User: The target is a putative translation initiation inhibitor from Blattabacterium.

Target sequence: MKPKTFSIKKISSFGPYSTCVLIENFLFISGQIAVDPDTGKLVDETIEMETERVMKNLQIILSEIGIDFQHVIKSSLFVRNMEDLSKINYSYSKFFPREYYPARETIQVSGLPKNANIEISLIAYKKN

Starting minibinder sequence: GVEVRILFEDNTEGGVMANSYARDVQRARRRGDPVAIERVKESAMDFFEKMIEQYEGDPETRRQLERARDLIREFVEEVRAAS

Folding the sequences together gives this model.
């Protein structure tokens, strides 16, 4: 079975990658940063707002492929400063159903695109 | 101009959060956005007040949070005065 790639209307790919790849009911969602899809500008006034924007961008992608955050089985968080973790968790946790969180990793990195402070990628499972 | 490095080098919750908010203030200053600087201040004050309430039974942690809150308030005032 060959992987299927998806174009997402409101979330453009700006490089040599697919926003979403589907294979065998697994959805691999490219890392998102807090670029507002309407303005093209990075939202980074506070870490809480930046994280919320990232989650909203992921929500757009999930909605366009017909699933939501309860279908997410793994999240990968890439952060510029681990000191931001409490603020990141505050915004991140609001998007998941009560008492359901996917497997997760959080890694501090030396740099992210557009000088972002957080990037999040997802793996989701969609039963036919 | 005003430069902020790490405000705290301890690993306490107050120090960690103060450093995080100090970086937010620096970003708002670099963008030249005084409204954003005020929004960062309000977010930090709201966060620290909630944390202070959460640690009412732990006087040492509470005092540290109050000091961190006050230092961020002072830092924002210094940034505003320098603009």
């Amino acid at each position: 079975m060959k992987p299927k790639t998806f174009s997402i209307k409101k979330i453009s790919s700006f490089g040599p990658y697919s926003t979403c790849v589907l294979i065998e009911n697994f959805l691999f969602i490219s890392g998102q940063i807090a670029v507002d899809p309407d303005t093209g500008k990075l939202v980074d006034e506070t870490i809480e707002m930046e994280t919320e924007r990232v989650m909203k961008n992921l929500q757009i992608i999930l909605s366009e492929i017909g699933i939501d955050f309860q279908h997410v089985i793994k999240s990968s968080l890439f952060v510029r400063n681990m000191e931001d973790l409490s603020k990141i968790n505050y915004s991140y946790s609001k998007f998941f159903p009560r008492e359901y969180y996917p497997a997760r990793e959080t890694i501090q990195v030396s740099g992210l695109p557009k000088n972002a402070n957080i990037e999040i990628s997802l793996i989701a499972y969609k039963k036919n | 101009g005003v430069e902020v490095r790490i405000l705290f080098e301890d690993n306490t919750e107050g120090g960690v959060m103060a450093n995080s908010y100090a970086r937010d203030v620096q970003r708002a200053r670099r963008r030249g956005d005084p409204v954003a600087i005020e929004r960062v201040k309000e977010s930090a004050m709201d966060f620290f007040e909630k944390m202070i309430e959460q640690y009412e039974g732990d006087p040492e942690t509470r005092r540290q949070l109050e000091r961190a809150r006050d230092l961020i308030r002072e830092f924002v005032e210094e940034v505003r005065a320098a603009s």

All structures and effects on binding here are computational predictions, not measurements.

Would you expect changing the binder's R to K at position 27 and A to I at position 36 to destabilise the complex?

Expert: Yes, the complex is likely destabilised. In the starting binder, R27 on helix 1 hydrogen-bonds to the backbone of target D44, and A36 on helix 2 rests against target E45. The mutant cannot be placed reliably on the target, and neither change can be blamed individually. The starting design remains our reference.

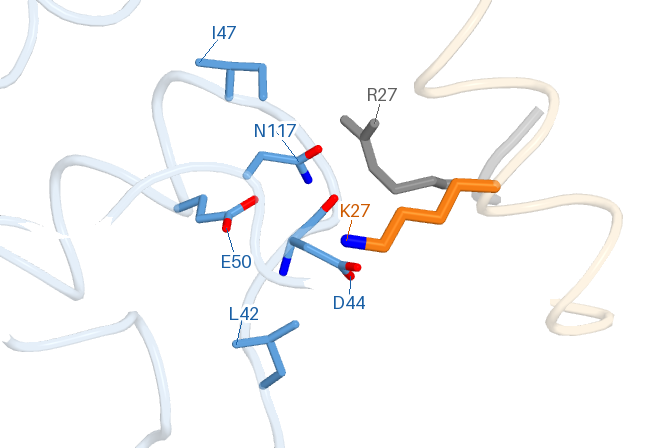
R to K at position 27, overlaid on the reference pose, with the old side chain gray, the new one orange and target residues including D44, I47 and N117 blue. In every panel, a dashed line is a polar contact in that particular model; the text goes by what most predictions agree on, which may be fewer bonds.

User: If S to E at position 20 were the only difference from the reference, would binding remain the same?

Expert: No, it is predicted to decrease. Binder S20, on helix 1, hydrogen-bonds to target D84 and K87. The mutant's placement is uncertain, but glutamate plausibly crowds this spot while bringing a negative charge next to D84.

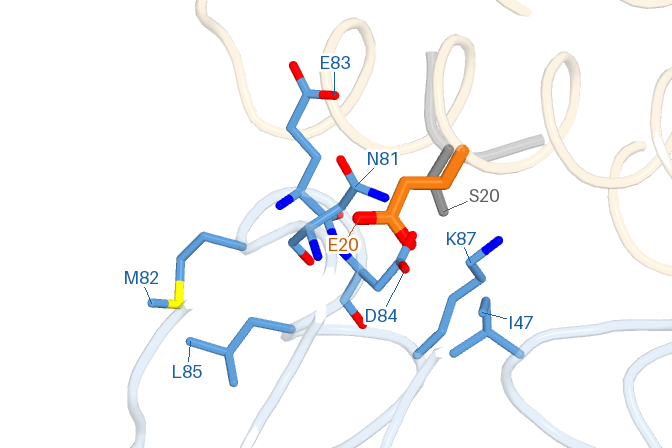
S to E at position 20, overlaid on the reference pose near target E83, D84 and K87.

User: Is V to N at position 16 favourable or unfavourable for binding?

Expert: Strongly favourable in the prediction, and this mutant becomes the reference. Both side chains lie against target E83 from helix 1, and a polar amide may suit that acidic neighbour better than valine does. New packing also appears along the helix: binder S20 against target K87, binder D24 against target T46, and binder R27 against target D44.

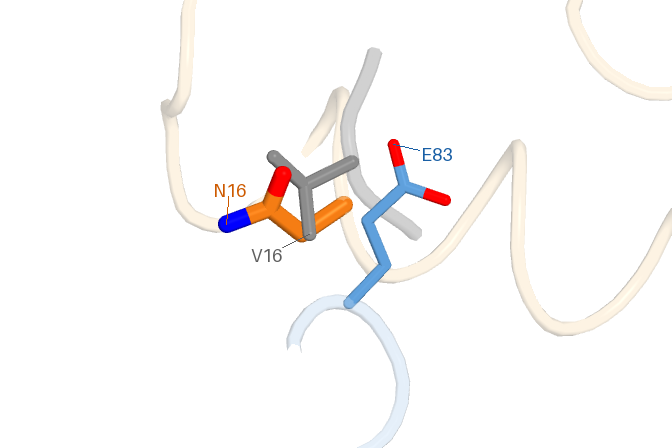
V to N at position 16, with target E83.

User: Would R to A at position 23, together with R to L at position 39, destabilise the complex?

Expert: Yes, it is likely to be much less stable. Binder R23 on helix 1 forms salt bridges with target E83 and D84 and touches N81, while binder R39 on helix 2 pairs with target E45. No dependable pose emerges, probably because neither replacement can complement those acids.

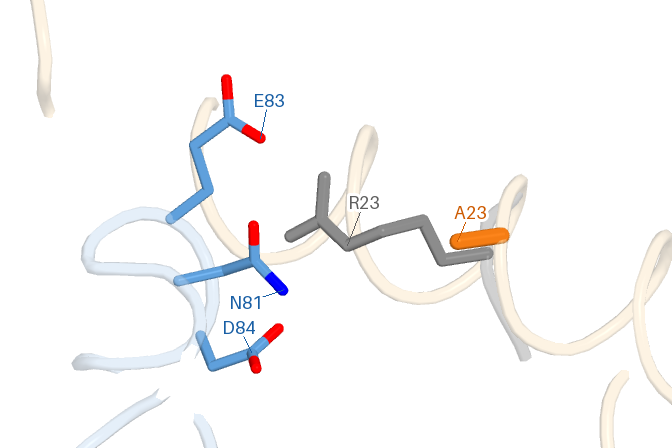
R to A at position 23, overlaid on the reference pose beside target N81, E83 and D84.

User: With S to N at position 20 and A to L at position 36, would binding stay the same?

Expert: No, predicted binding falls sharply. In the reference, binder S20 nestles against target D84 and K87, hydrogen-bonding to both, whereas binder A36 only grazes target E45. Asparagine may be too large for the serine's place, but the mutant's pose is unresolved and the leucine could also contribute.

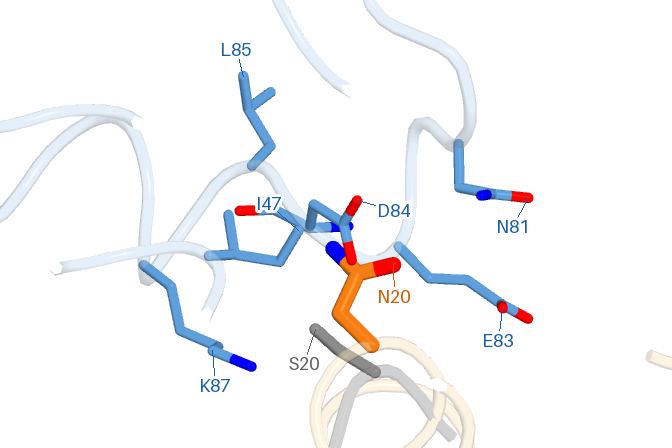
S to N at position 20, overlaid on the reference pose near target E83, D84 and K87.

User: State whether S to K at position 20 is favourable or unfavourable.

Expert: It is predicted to be very unfavourable. Lysine might seem a good partner for target D84, but it would also sit near target K87, the serine's other hydrogen-bond partner. The mutant finds no convincing placement, which suggests that a long side chain of either charge fits poorly here.

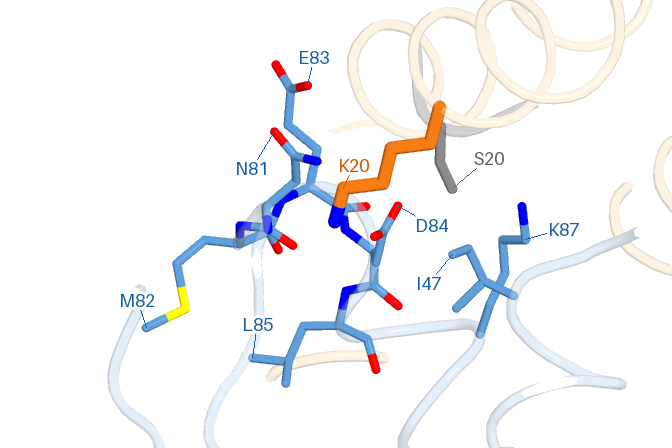
S to K at position 20, overlaid on the reference pose near target I47, D84 and K87.

User: Would you expect R to A at position 23 alone to destabilise the complex?

Expert: Yes, severe destabilisation is likely. Alanine cannot reproduce the arginine's salt bridges to target E83 and D84, and the binding arrangement becomes uncertain. This change is therefore enough for a large predicted loss even with binder R39 intact.

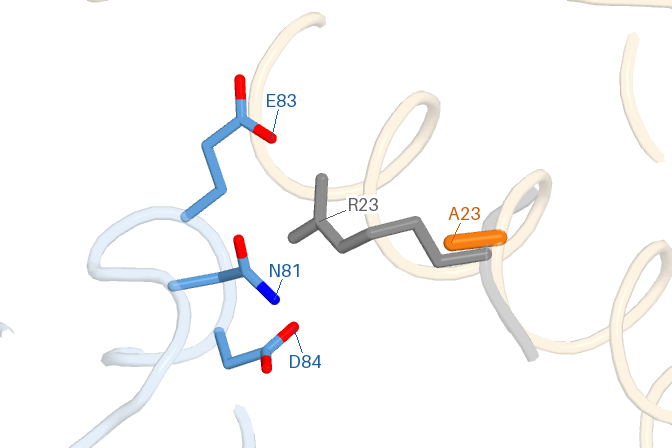
R to A at position 23, with target N81, E83 and D84.

User: If R to Y at position 31 were the only difference, would binding remain the same?

Expert: No, it is expected to decrease greatly. Binder R31, on helix 1, makes a salt bridge with D44 in a target loop. The mutant has no trustworthy pose, and the likely reason is that a neutral aromatic ring cannot replace that charge pairing.

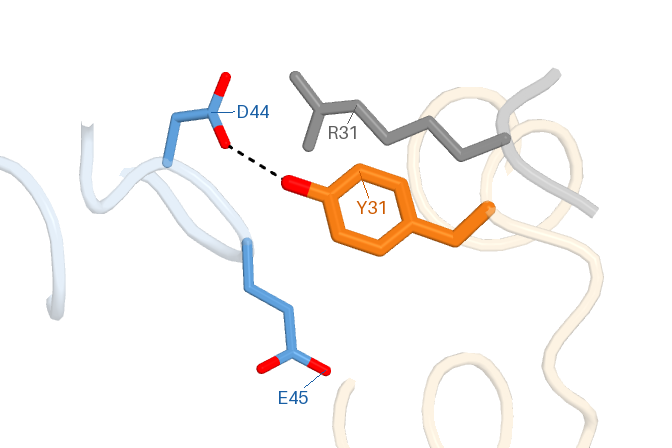
R to Y at position 31, with target D44 and E45.

User: Is R to K at position 39 favourable or unfavourable?

Expert: Strongly unfavourable, as modelled. The arginine lies along target E45 and forms a salt bridge with it, while lysine hardly reaches it. Packing is also lost between binder S20 and target K87, binder R27 and target D44, and binder V40 and target E45. Positive charge alone seems insufficient, so arginine's reach and broad guanidinium group probably matter.

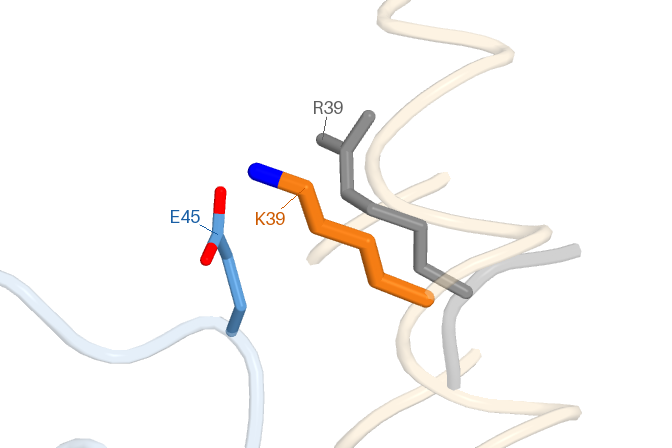
R to K at position 39, with target E45.

User: Would D to A at position 24 destabilise the complex?

Expert: Yes, probably by a wide margin. Binder D24, on helix 1, touches target T46 and forms a salt bridge with target K87, although it is also near the like-charged target E48. With alanine, the binder is no longer placed with confidence. The salt bridge and packing apparently outweigh any repulsion.

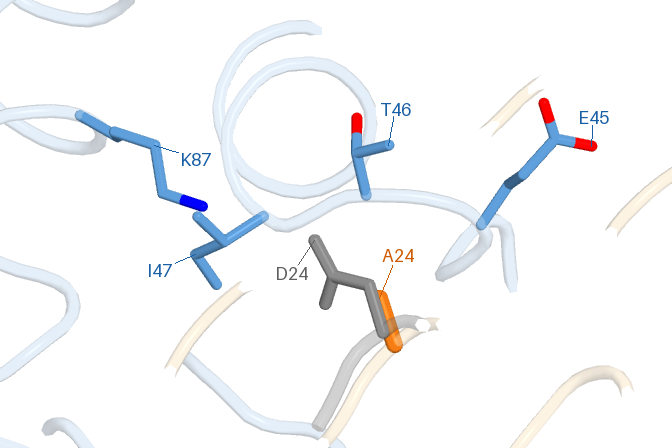
D to A at position 24, with target T46, I47 and K87.

User: With R to H at both positions 27 and 31, would binding be unchanged?

Expert: No, a large decrease is predicted. In the reference, both arginines form salt bridges with target D44, and binder R27 also hydrogen-bonds to its backbone. Histidine is shorter and mostly uncharged, which may explain the lack of a settled pose, though the two changes' contributions cannot be separated.

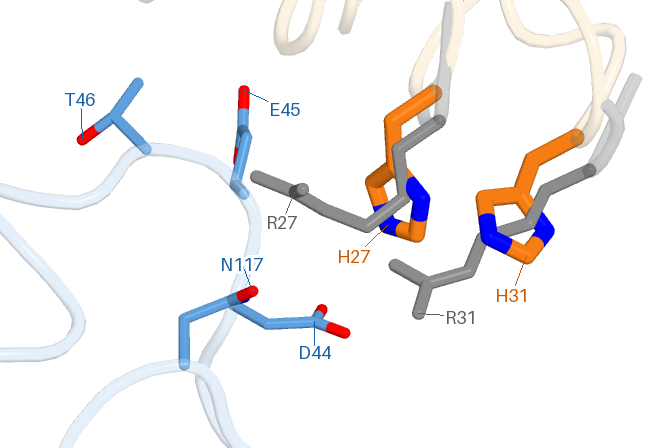
R to H at positions 27 and 31, with target D44, E45, T46 and N117.

User: State whether D to K at position 24 is favourable or unfavourable.

Expert: Very unfavourable, according to the prediction. Lysine could in principle pair with target E48, but it puts a positive charge where aspartate pairs with target K87. No reliable arrangement results. As with alanine, losing that salt bridge is a plausible cause.

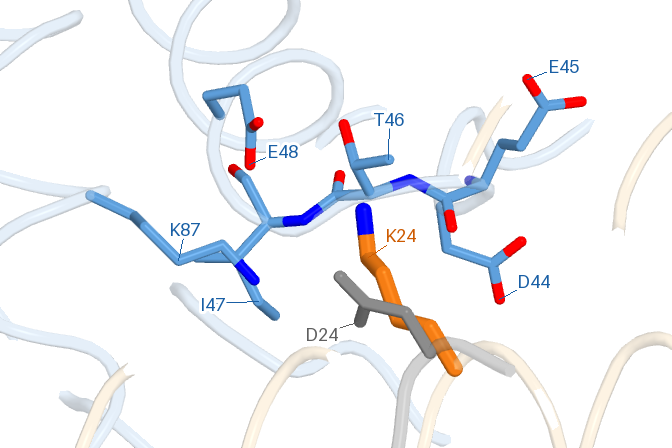
D to K at position 24, overlaid on the reference pose near target T46, E48 and K87.

User: Would you expect I to K at position 6, with V to A at position 35, to destabilise the complex?

Expert: No, the complex is likely stabilised, and both changes enter the reference. Binder I6, in a loop, has no consistent target contact, whereas K6 forms a salt bridge with target E83. Position 35 on helix 2 makes no steady contact before or after, and binder V40 loses its packing against target T46. The new salt bridge is an appealing explanation, but neither change is examined alone.

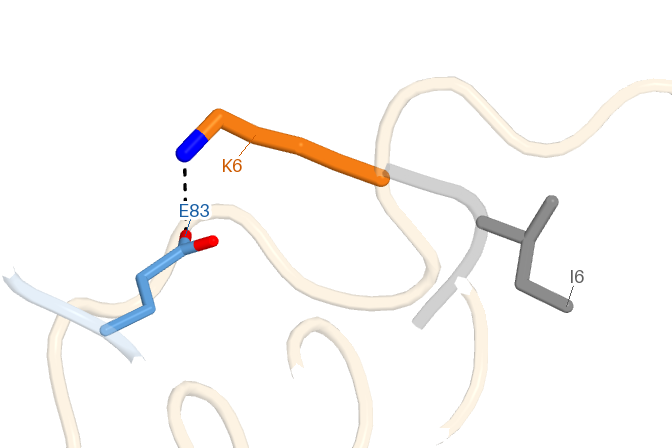
I to K at position 6, with target E83.

User: If N to K at position 16 and D to E at position 24 were the only differences, would binding remain the same?

Expert: No, computed binding decreases. Binder K16 still leans on target E83. Binder E24 keeps the contacts with target T46 and K87 and adds a hydrogen bond to the backbone of target I47, but its charge now lies near target D84 as well as E48. Binder M17 loses its packing against target S86, as does binder R27 against target D44. Added repulsion and looser packing may outweigh the new bond, with either change potentially responsible.

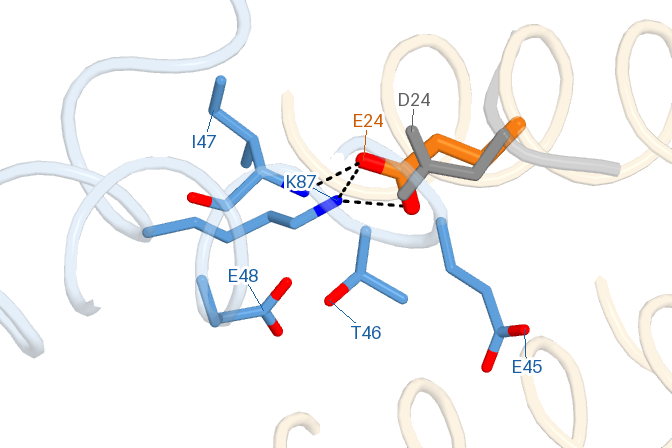
D to E at position 24, with target T46, I47, E48 and K87.

User: Are E to N at position 13 and M to S at position 17 together favourable or unfavourable?

Expert: They are predicted to be highly unfavourable. On helix 1, binder E13 hydrogen-bonds to target S86, and binder M17 sits against the same serine. Their replacements only brush the target, N13 at S86 and S17 at E83, S86 and K87. Binder F47 gains contact with target S86, but this apparently cannot make up for the two shortened side chains.

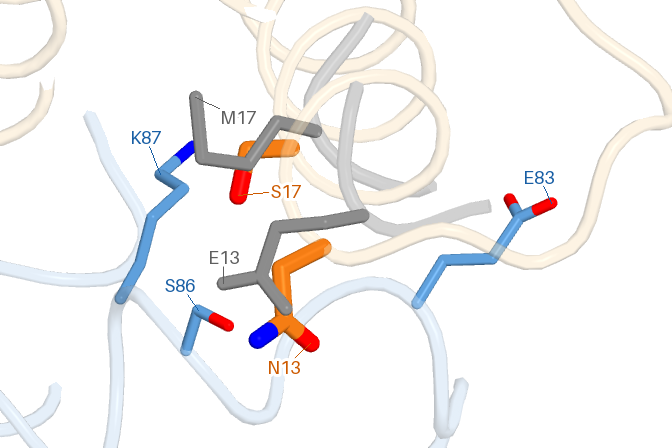
M to S at position 17 and E to N at position 13, with target E83, S86 and K87.

User: Would S to H at position 20 destabilise the complex?

Expert: Yes, it is likely to be far less stable. A bulky ring replaces the small hydroxyl that bonds to target D84 and K87, and the pose becomes doubtful. Acidic, basic and neutral replacements all appear in poorer mutants, and all are larger than serine, pointing to limited room.

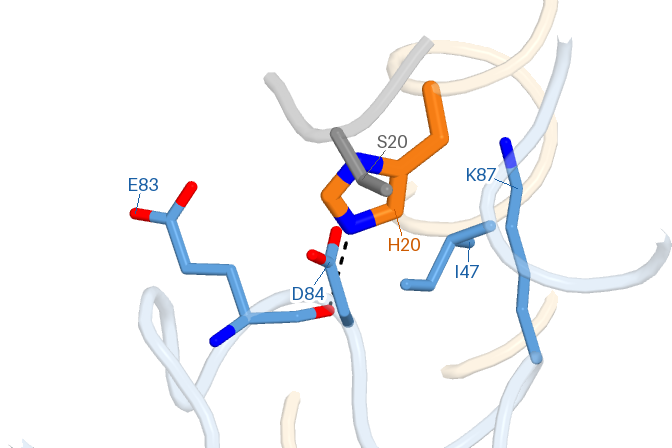
S to H at position 20, with target I47, E83, D84 and K87.

User: If L to R at position 71 were the only difference, would binding stay the same?

Expert: No, it is predicted to increase, making this mutant the reference. Position 71 is on binder helix 3, where neither leucine nor arginine makes lasting contact with the target. The contacts do not explain the gain.

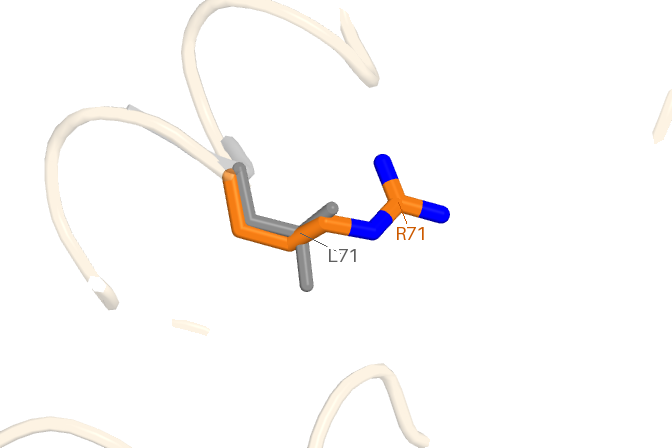
L to R at position 71, with no target residue close enough to be drawn.

User: Is R to Q at position 27 favourable or unfavourable?

Expert: Strongly unfavourable for predicted binding. Glutamine preserves the hydrogen bond to the backbone of target D44, but loses the arginine's salt bridge and packing with that residue. This suggests that charge and length matter here beyond the hydrogen bond.

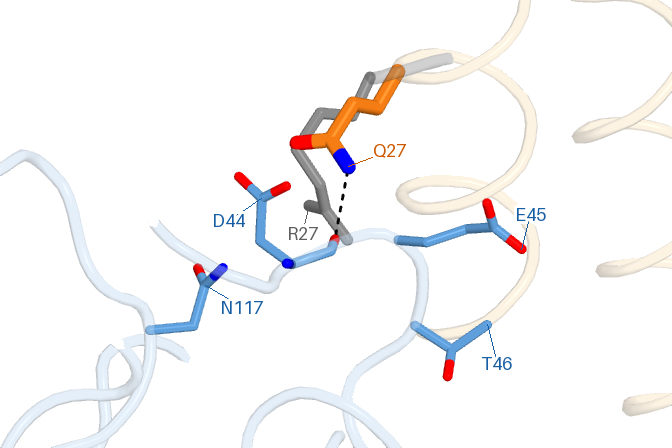
R to Q at position 27, with target D44, E45, T46 and N117.

User: Which design is best overall, and what does this target want from a binder?

Expert: The best design is the current reference: GVEVRKLFEDNTEGGNMANSYARDVQRARRRGDPAAIERVKESAMDFFEKMIEQYEGDPETRRQLERARDRIREFVEEVRAAS

It carries I to K at position 6, V to N at position 16, V to A at position 35 and L to R at position 71. Its interface is modelled with confidence, and its predicted binding is far better than the starting design's.

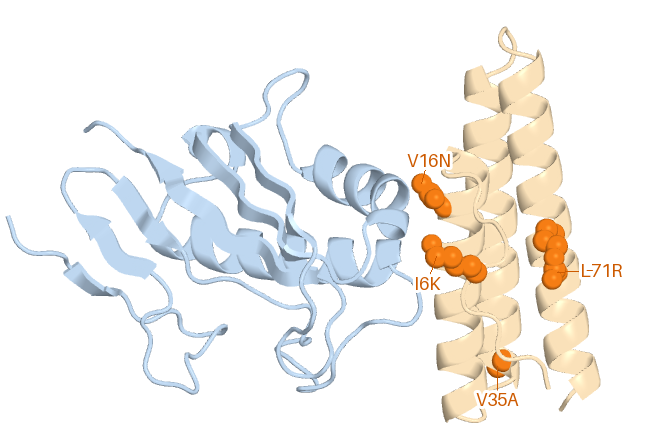
The whole final complex, with the target pale blue, the binder pale orange and side chains that differ from the start as orange spheres.

The predictions favour a binder that meets the target's acidic patches with arginines: R23 for target E83 and D84, R27 and R31 for target D44, and R39 for target E45. They also favour a small serine at binder position 20, hydrogen-bonded to target D84 and K87, an aspartate at 24 to pair with K87, and asparagine over valine at 16, beside target E83.

Around this core, binder K6 and N19 engage target E83, binder Y21 hydrogen-bonds to target E48, and binder E13 to target S86. Binder M17, F47 and K50 supply packing along the target helix bearing K87 and Y90. The individual worth of these contacts is less certain, since no mutant isolates them.

The predictions argue against enlarging position 20, removing or reversing the charge at 24, shortening 13 and 17 together, and replacing the interface arginines, even with a residue as similar as lysine at 39.